The target was a carrier domain-containing protein from Amycolatopsis.

Target sequence: MGQNPSMAADGSEYVDEIKALVCETFDVDPDTIDENTPFAEMGVDSRRRVRLLATVEVEFGIDIDLDELDRLVDIRGAATVLAEAVESGAKPRKRGLPGFLRRNRLS

Starting minibinder sequence: SEDEKEIWELLEILEEKVKNSREEVKEAFDELESLLRNANAKDIEEYKFIADKLDDIIEKLKKKGIAPKSIIKLLYRIRVHLLKIILQN

This is the structural model for those sequences.
Amino acid sequence: MGQNPSMAADGSEYVDEIKALVCETFDVDPDTIDENTPFAEMGVDSRRRVRLLATVEVEFGIDIDLDELDRLVDIRGAATVLAEAVESGAKPRKRGLPGFLRRNRLS
Amino acid sequence: SEDEKEIWELLEILEEKVKNSREEVKEAFDELESLLRNANAKDIEEYKFIADKLDDIIEKLKKKGIAPKSIIKLLYRIRVHLLKIILQN
């Protein structure tokens, strides 16, 4: 599926990457789930949703409002939250000085 | 690191907010602060332990309903920063 420039808030452009991230983080077989499979059915409880939020923040270099945790209920929800954070720009991405991140994963 | 700096800033804010809180909330803060002050910054397993312990603290306080949402959010933010340190090592 190609990316649509007008879809910043719907999350579709992030679904594949979020799916990969979720499956890698929680050791889930990607062939057993889709973007609408509830996280609760995948063993991703509220504690793991916070870990997912932190993982997304690191991977995308962005801060996400903790009030969004309630929306992290499936891959589509997580992708949508990410897209909204990117679009809003309300929390600028933090890029530490070159020596602060050990692997230079800032960009 | 930036995440370590954020953790200590959040702890300062949290210390002030817990002064008027129930004893169990103050005890939870004291435990968290002690764990973080005694942690060897080069031992990522200590940060993993602290992140897990903080999660247990948050769930306990939420279940008992004895801490206001503002304190719970600060604890969550500290845990997010701990997880980011862990992820980047």

All structures and binding outcomes described here were predicted computationally, and none was measured.

## Candidate 1

Variant D55E+D56N+Y76I+V80A behaved in the model as a severely compromised binder. In the starting binder, D55 on helix 3 formed a salt bridge with target R47, while D56 made no stable contact. On helix 4, Y76 rested against target V50, and V80 against target L53 and A54. The variant could not be placed reliably, and no single mutation could be blamed. The starting design remained the parent sequence, the basis for subsequent mutations.

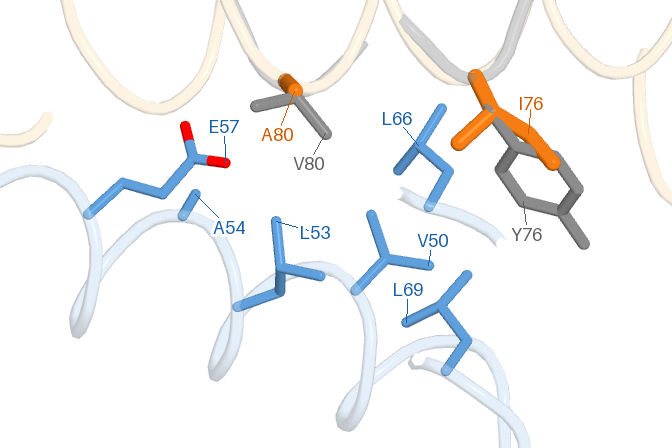
V80A and Y76I overlaid on the parent pose, with old side chains gray, new ones orange and target residues, including V50, L53 and A54, blue. In every panel, a dashed line is a polar contact in that particular model; the description keeps to bonds found in a majority of the models.

## Candidate 2

According to the prediction, K84F made the binder far worse at holding the target. K84, on helix 4, lay against target A54, E57 and V58 and formed salt bridges with E57 and D63. Phenylalanine cannot pair with these acids, which probably explained why no dependable binding mode emerged.

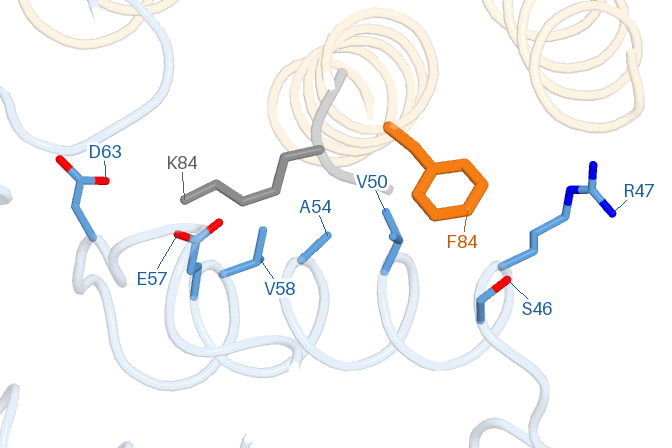
K84F with target residues including A54, E57, V58 and D63.

## Candidate 3

Our model estimated that K5R+H81N boosted binding. Neither position 5 on helix 1 nor position 81 on helix 4 touched the target consistently, before or after mutation, so the contacts did not explain the gain. Both mutations entered the parent sequence.

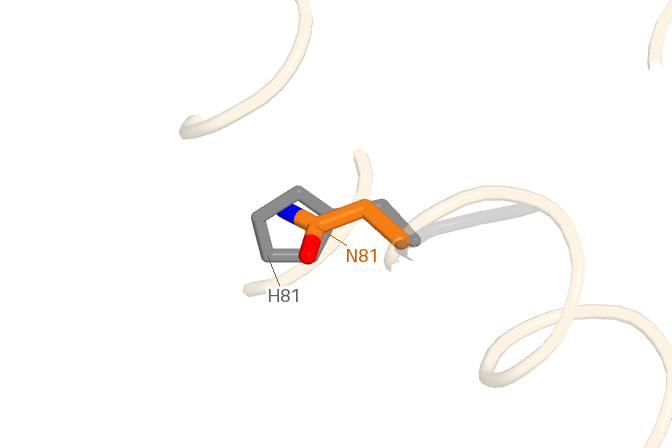
H81N, with no target residue near enough to be drawn.

## Candidate 4

In the D52N+R77E+K84D+L87S variant, the predicted association with the target was much weaker than in the parent sequence. Binder R77 and K84 had both paired with target E57, and K84 also with D63. Binder L87 had covered target A54, T55 and V58, whereas D52 had no regular partner. No reliable pose was found. Placing two acids opposite an acidic patch plausibly caused repulsion, although the individual effects were not separated.

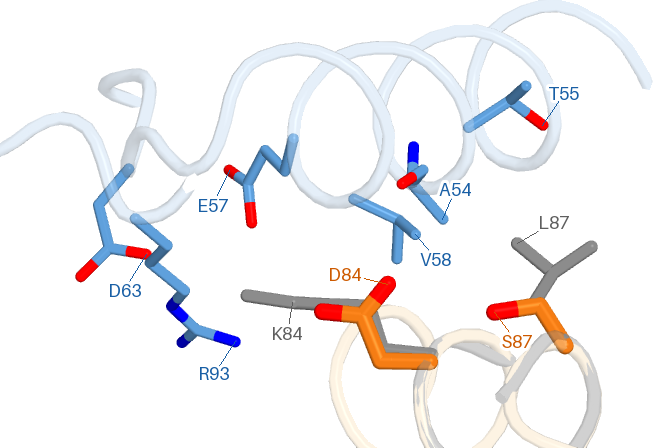
K84D and L87S overlaid on the parent pose, with target residues including A54, T55, E57, V58 and D63.

## Candidate 5

Here R77L sharply lowered predicted binding. From helix 4, the arginine had formed a salt bridge with target E57, hydrogen-bonded to the backbone of target I64 and leaned on target L66. The variant had no well-defined placement. Leucine offers only nonpolar contact, suggesting that the polar interactions were important.

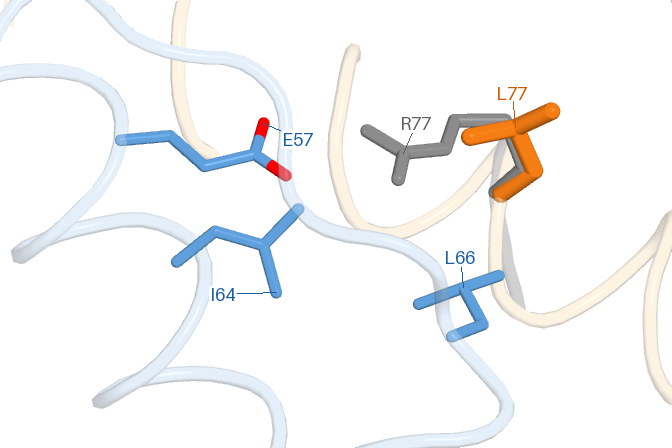
R77L overlaid on the parent pose, with target E57, I64 and L66.

## Candidate 6

Variant K84Q was modelled as a much poorer binder. Glutamine is flexible and polar but lacks the charge with which lysine engaged target E57 and D63, and no convincing complex resulted. Together with K84F, this pointed to a need for positive charge at this position.

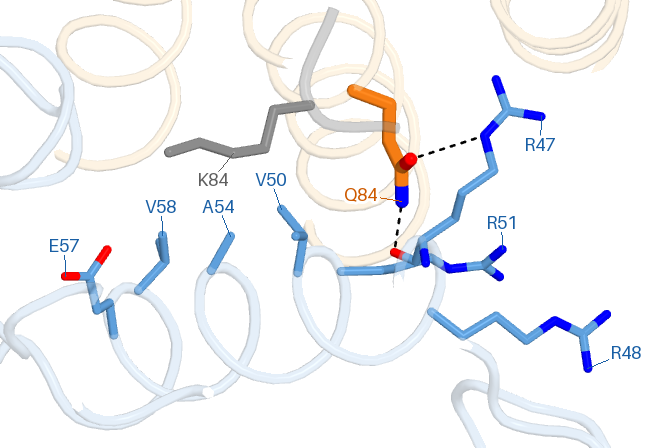
K84Q with target residues including A54, E57 and V58.

## Candidate 7

The prediction indicated that K69H+L83F left the binder far less able to hold the target. On helix 4, K69 had no persistent contact, while L83 sat against target V50, R51 and A54. The variant's position on the target was uncertain. An aromatic ring may have been too bulky at 83, although an effect of K69H could not be excluded.

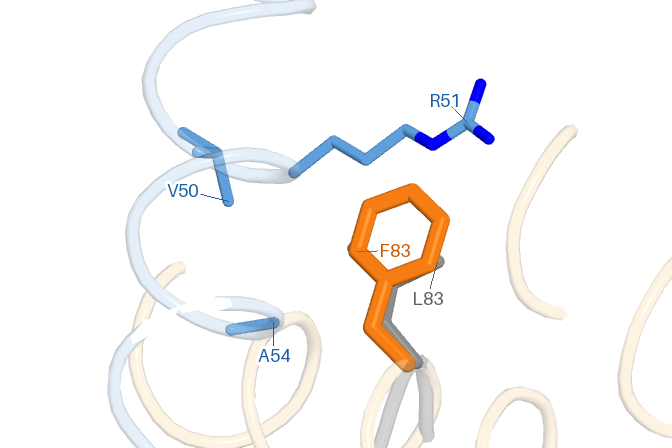
L83F overlaid on the parent pose, with target V50, R51 and A54.

## Candidate 8

Our model estimated that Y76D greatly diminished binding. Tyrosine had packed against target V50, whereas aspartate only grazed target L66. The binder moved, so that its K73 gained contact with target L66 and its L83 lost contact with target V50. A carboxylate was probably ill suited to this nonpolar surface.

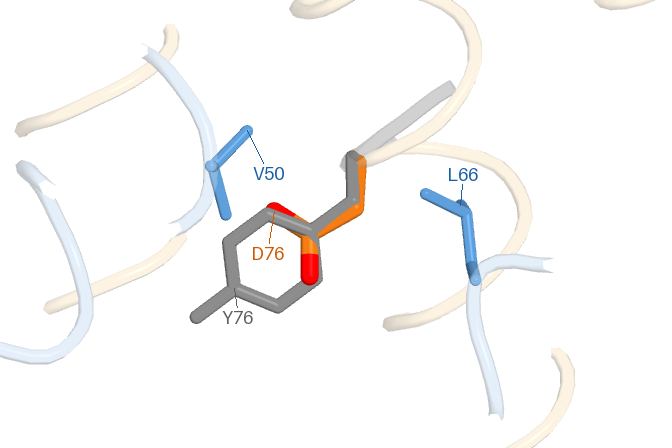
Y76D with target V50 and L66, the parent binder overlaid on the new pose.

## Candidate 9

In the D3F+D55E+R77N+Q88N variant, computed binding was far weaker than in the parent sequence. Binder D3 had made no stable contact, D55 had paired with target R47, and Q88 had touched target V58. No trustworthy pose was obtained. A short, neutral asparagine was unlikely to reproduce the bonds from R77 to target E57 and I64, consistent with R77L, but the other mutations may have contributed.

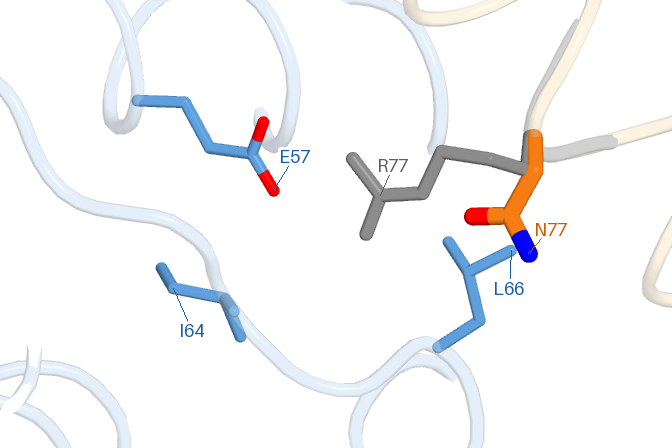
R77N overlaid on the parent pose, with target E57, I64 and L66.

## Candidate 10

Here L83W markedly lowered predicted binding. Leucine had fitted against V50, R51 and A54 on a target helix, and with tryptophan the binder could not be positioned with confidence. As in the candidate containing L83F, the site appeared to lack room for an aromatic ring.

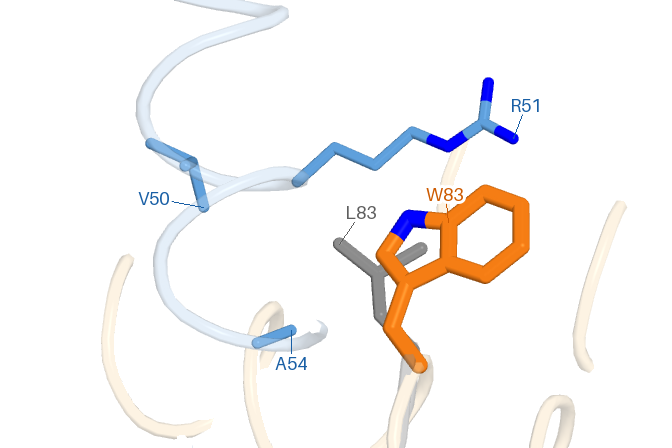
L83W overlaid on the parent pose, with target V50, R51 and A54.

## Candidate 11

Variant D52E behaved as a compromised binder in the prediction. Neither acid at this helix 3 position made lasting contact with the target. The pose changed, but the contacts offered no explanation for the loss.

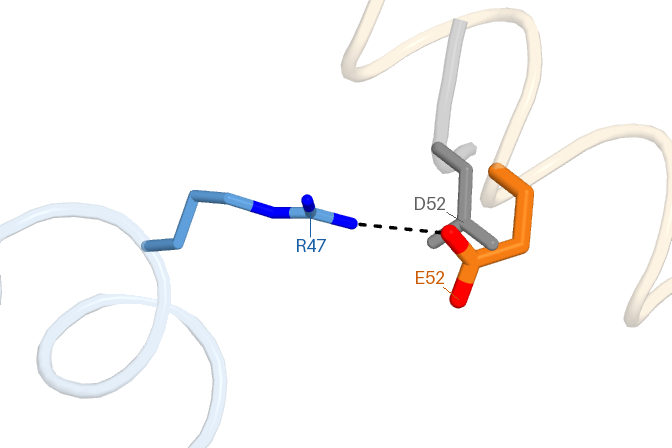
D52E with target R47.

## Candidate 12

According to the prediction, K84Y made the binder much worse at holding the target. No reliable complex was modelled. Tyrosine, like phenylalanine and glutamine, is neutral, reinforcing the inference that the salt bridges to target E57 and D63 mattered.

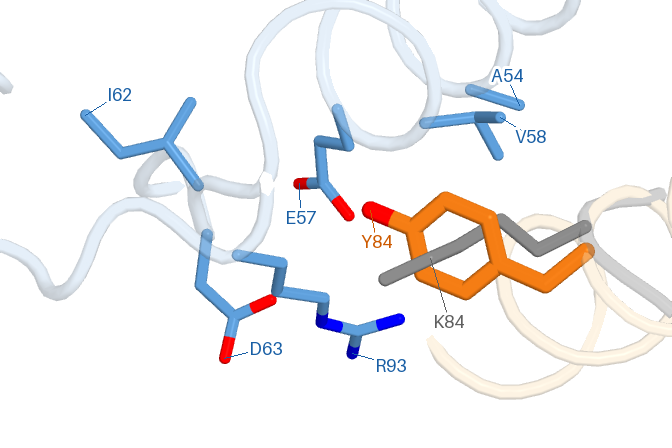
K84Y overlaid on the parent pose, with target residues including A54, E57, V58 and D63.

## Candidate 13

Our model estimated that L87I strengthened binding. Near the end of helix 4, isoleucine contacted the same target residues as leucine (A54, T55 and V58), although the pose shifted. Branching closer to the backbone may have fitted this largely nonpolar patch better. L87I was carried into the parent sequence.

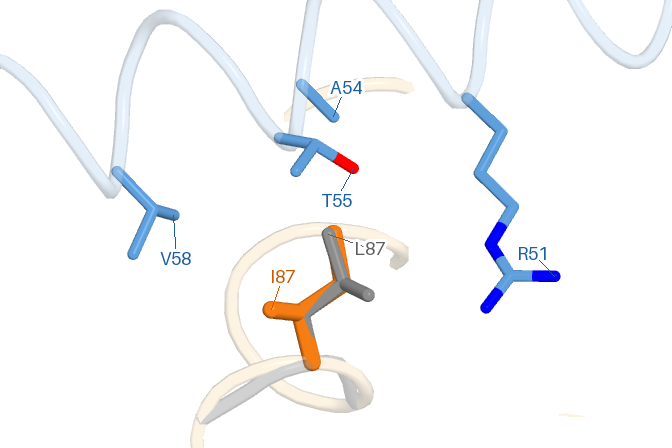
L87I with target R51, A54, T55 and V58, the previous binder overlaid on the new pose.

## Candidate 14

In the Y76L variant, predicted binding was stronger than in the parent sequence. Tyrosine had rested on target V50, while leucine only brushed target V50 and L66, so closer packing did not account for the gain. Given the result with aspartate, a smaller side chain seemed useful here provided it was nonpolar. Y76L was retained.

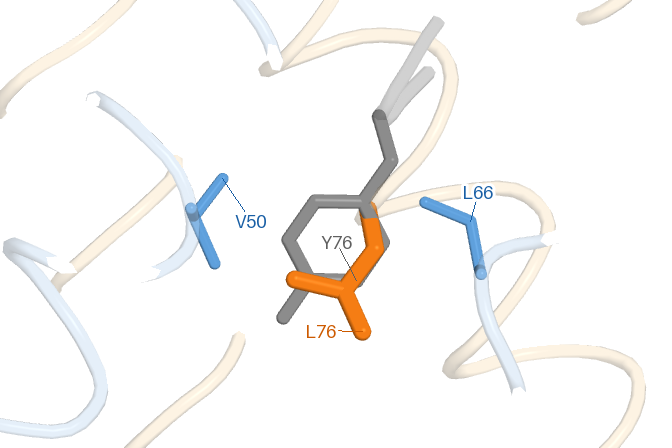
Y76L with target V50 and L66.

## Candidate 15

Here D3Y+K42G+R79A+I87L lowered computed binding. Binder Y3 made glancing contact with target V58, loop position 42 remained uninvolved, and R79A removed marginal contacts with target R47 and V50. In the altered pose, binder residue 87 lost target V58 and binder K84 lost target A54. Reversing the favorable L87I mutation probably contributed, although its share was not isolated.

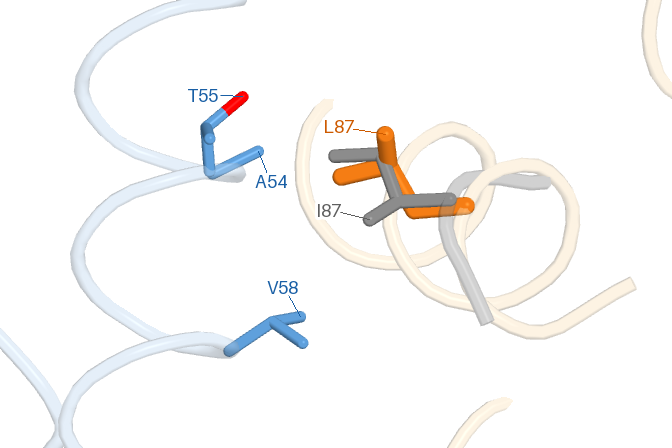
I87L with target A54, T55 and V58.

## Candidate 16

Variant A39P+I87E was predicted to be a severely impaired binder. Binder A39 lay in a loop without stable target contact, while I87 had covered target A54, T55 and V58. The variant had no dependable pose. Burying a charge on that patch was probably costly, though proline might also have disturbed the loop.

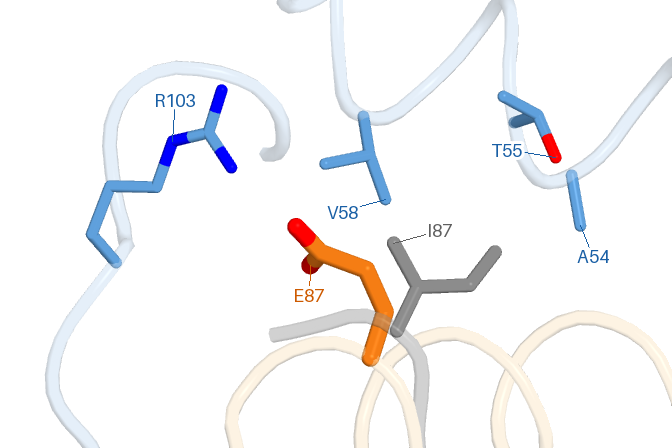
I87E overlaid on the parent pose, with target A54, T55, V58 and R103.

## Candidate 17

According to the prediction, E46Q+D55A+L61I+Q88L made the binder better at holding the target. Binder A55 still touched target R47 but could not form the salt bridge, which binder E59 supplied in a shifted pose. L88 kept the contact with target V58, plausibly as a better hydrophobic match. Binder R77 also no longer lay near the like-charged target R93, while helix 3 positions 46 and 61 remained without stable contacts. No mutation could be credited alone, and all four were kept.

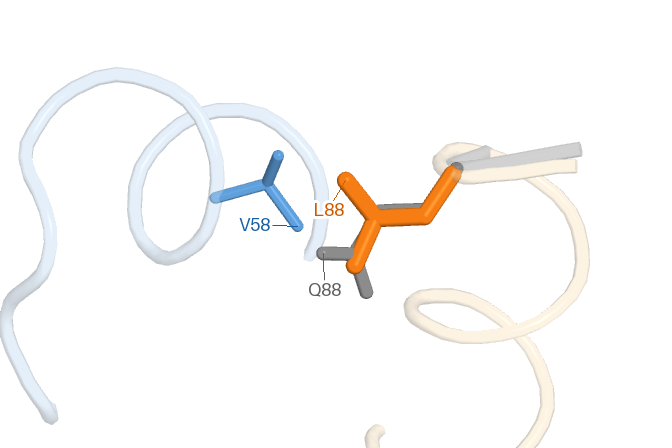
Q88L with target V58, the previous binder overlaid on the new pose.

## Final design and target preferences

The best design was candidate 17, which carried K5R+E46Q+D55A+L61I+Y76L+H81N+L87I+Q88L. It was predicted to bind far better than the starting design, with a confidently modelled interface.

Final sequence: SEDEREIWELLEILEEKVKNSREEVKEAFDELESLLRNANAKDIEQYKFIADKLADIIEKIKKKGIAPKSIIKLLLRIRVNLLKIIILN

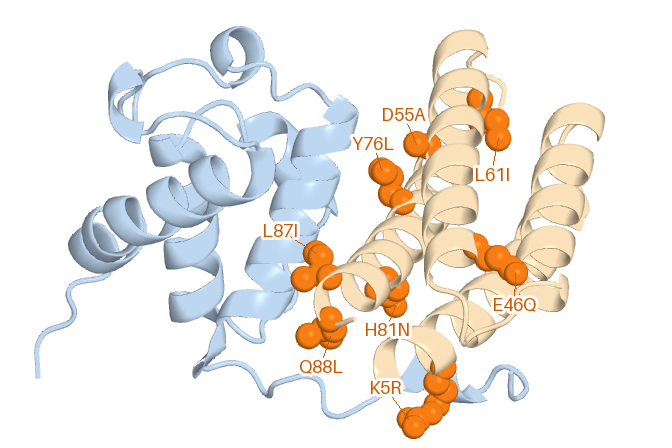
The final complex, with the target pale blue, the binder pale orange and side chains that differ from the start as orange spheres.

The predictions favored a binder helix with an aliphatic face bordered by positive charges. Binder V80, L83, I87 and L88 covered the target helix from V50 to V58, with isoleucine preferred over leucine at 87 and leucine over tyrosine at the peripheral position 76. Binder R77 engaged target E57 and the I64 backbone, K84 paired with target E57 and D63, and K73, which was never varied, paired with target D67. On binder helix 3, the acids D56 and E59 met target R47, beside a small side chain at 55.

The predictions disfavored removing the positive charge at binder positions 77 or 84, a bulky aromatic residue at 83, aspartate at 76 and, for unclear reasons, glutamate at 52. Polar or acidic residues at 87 also appeared best avoided, although they were tested only alongside other mutations.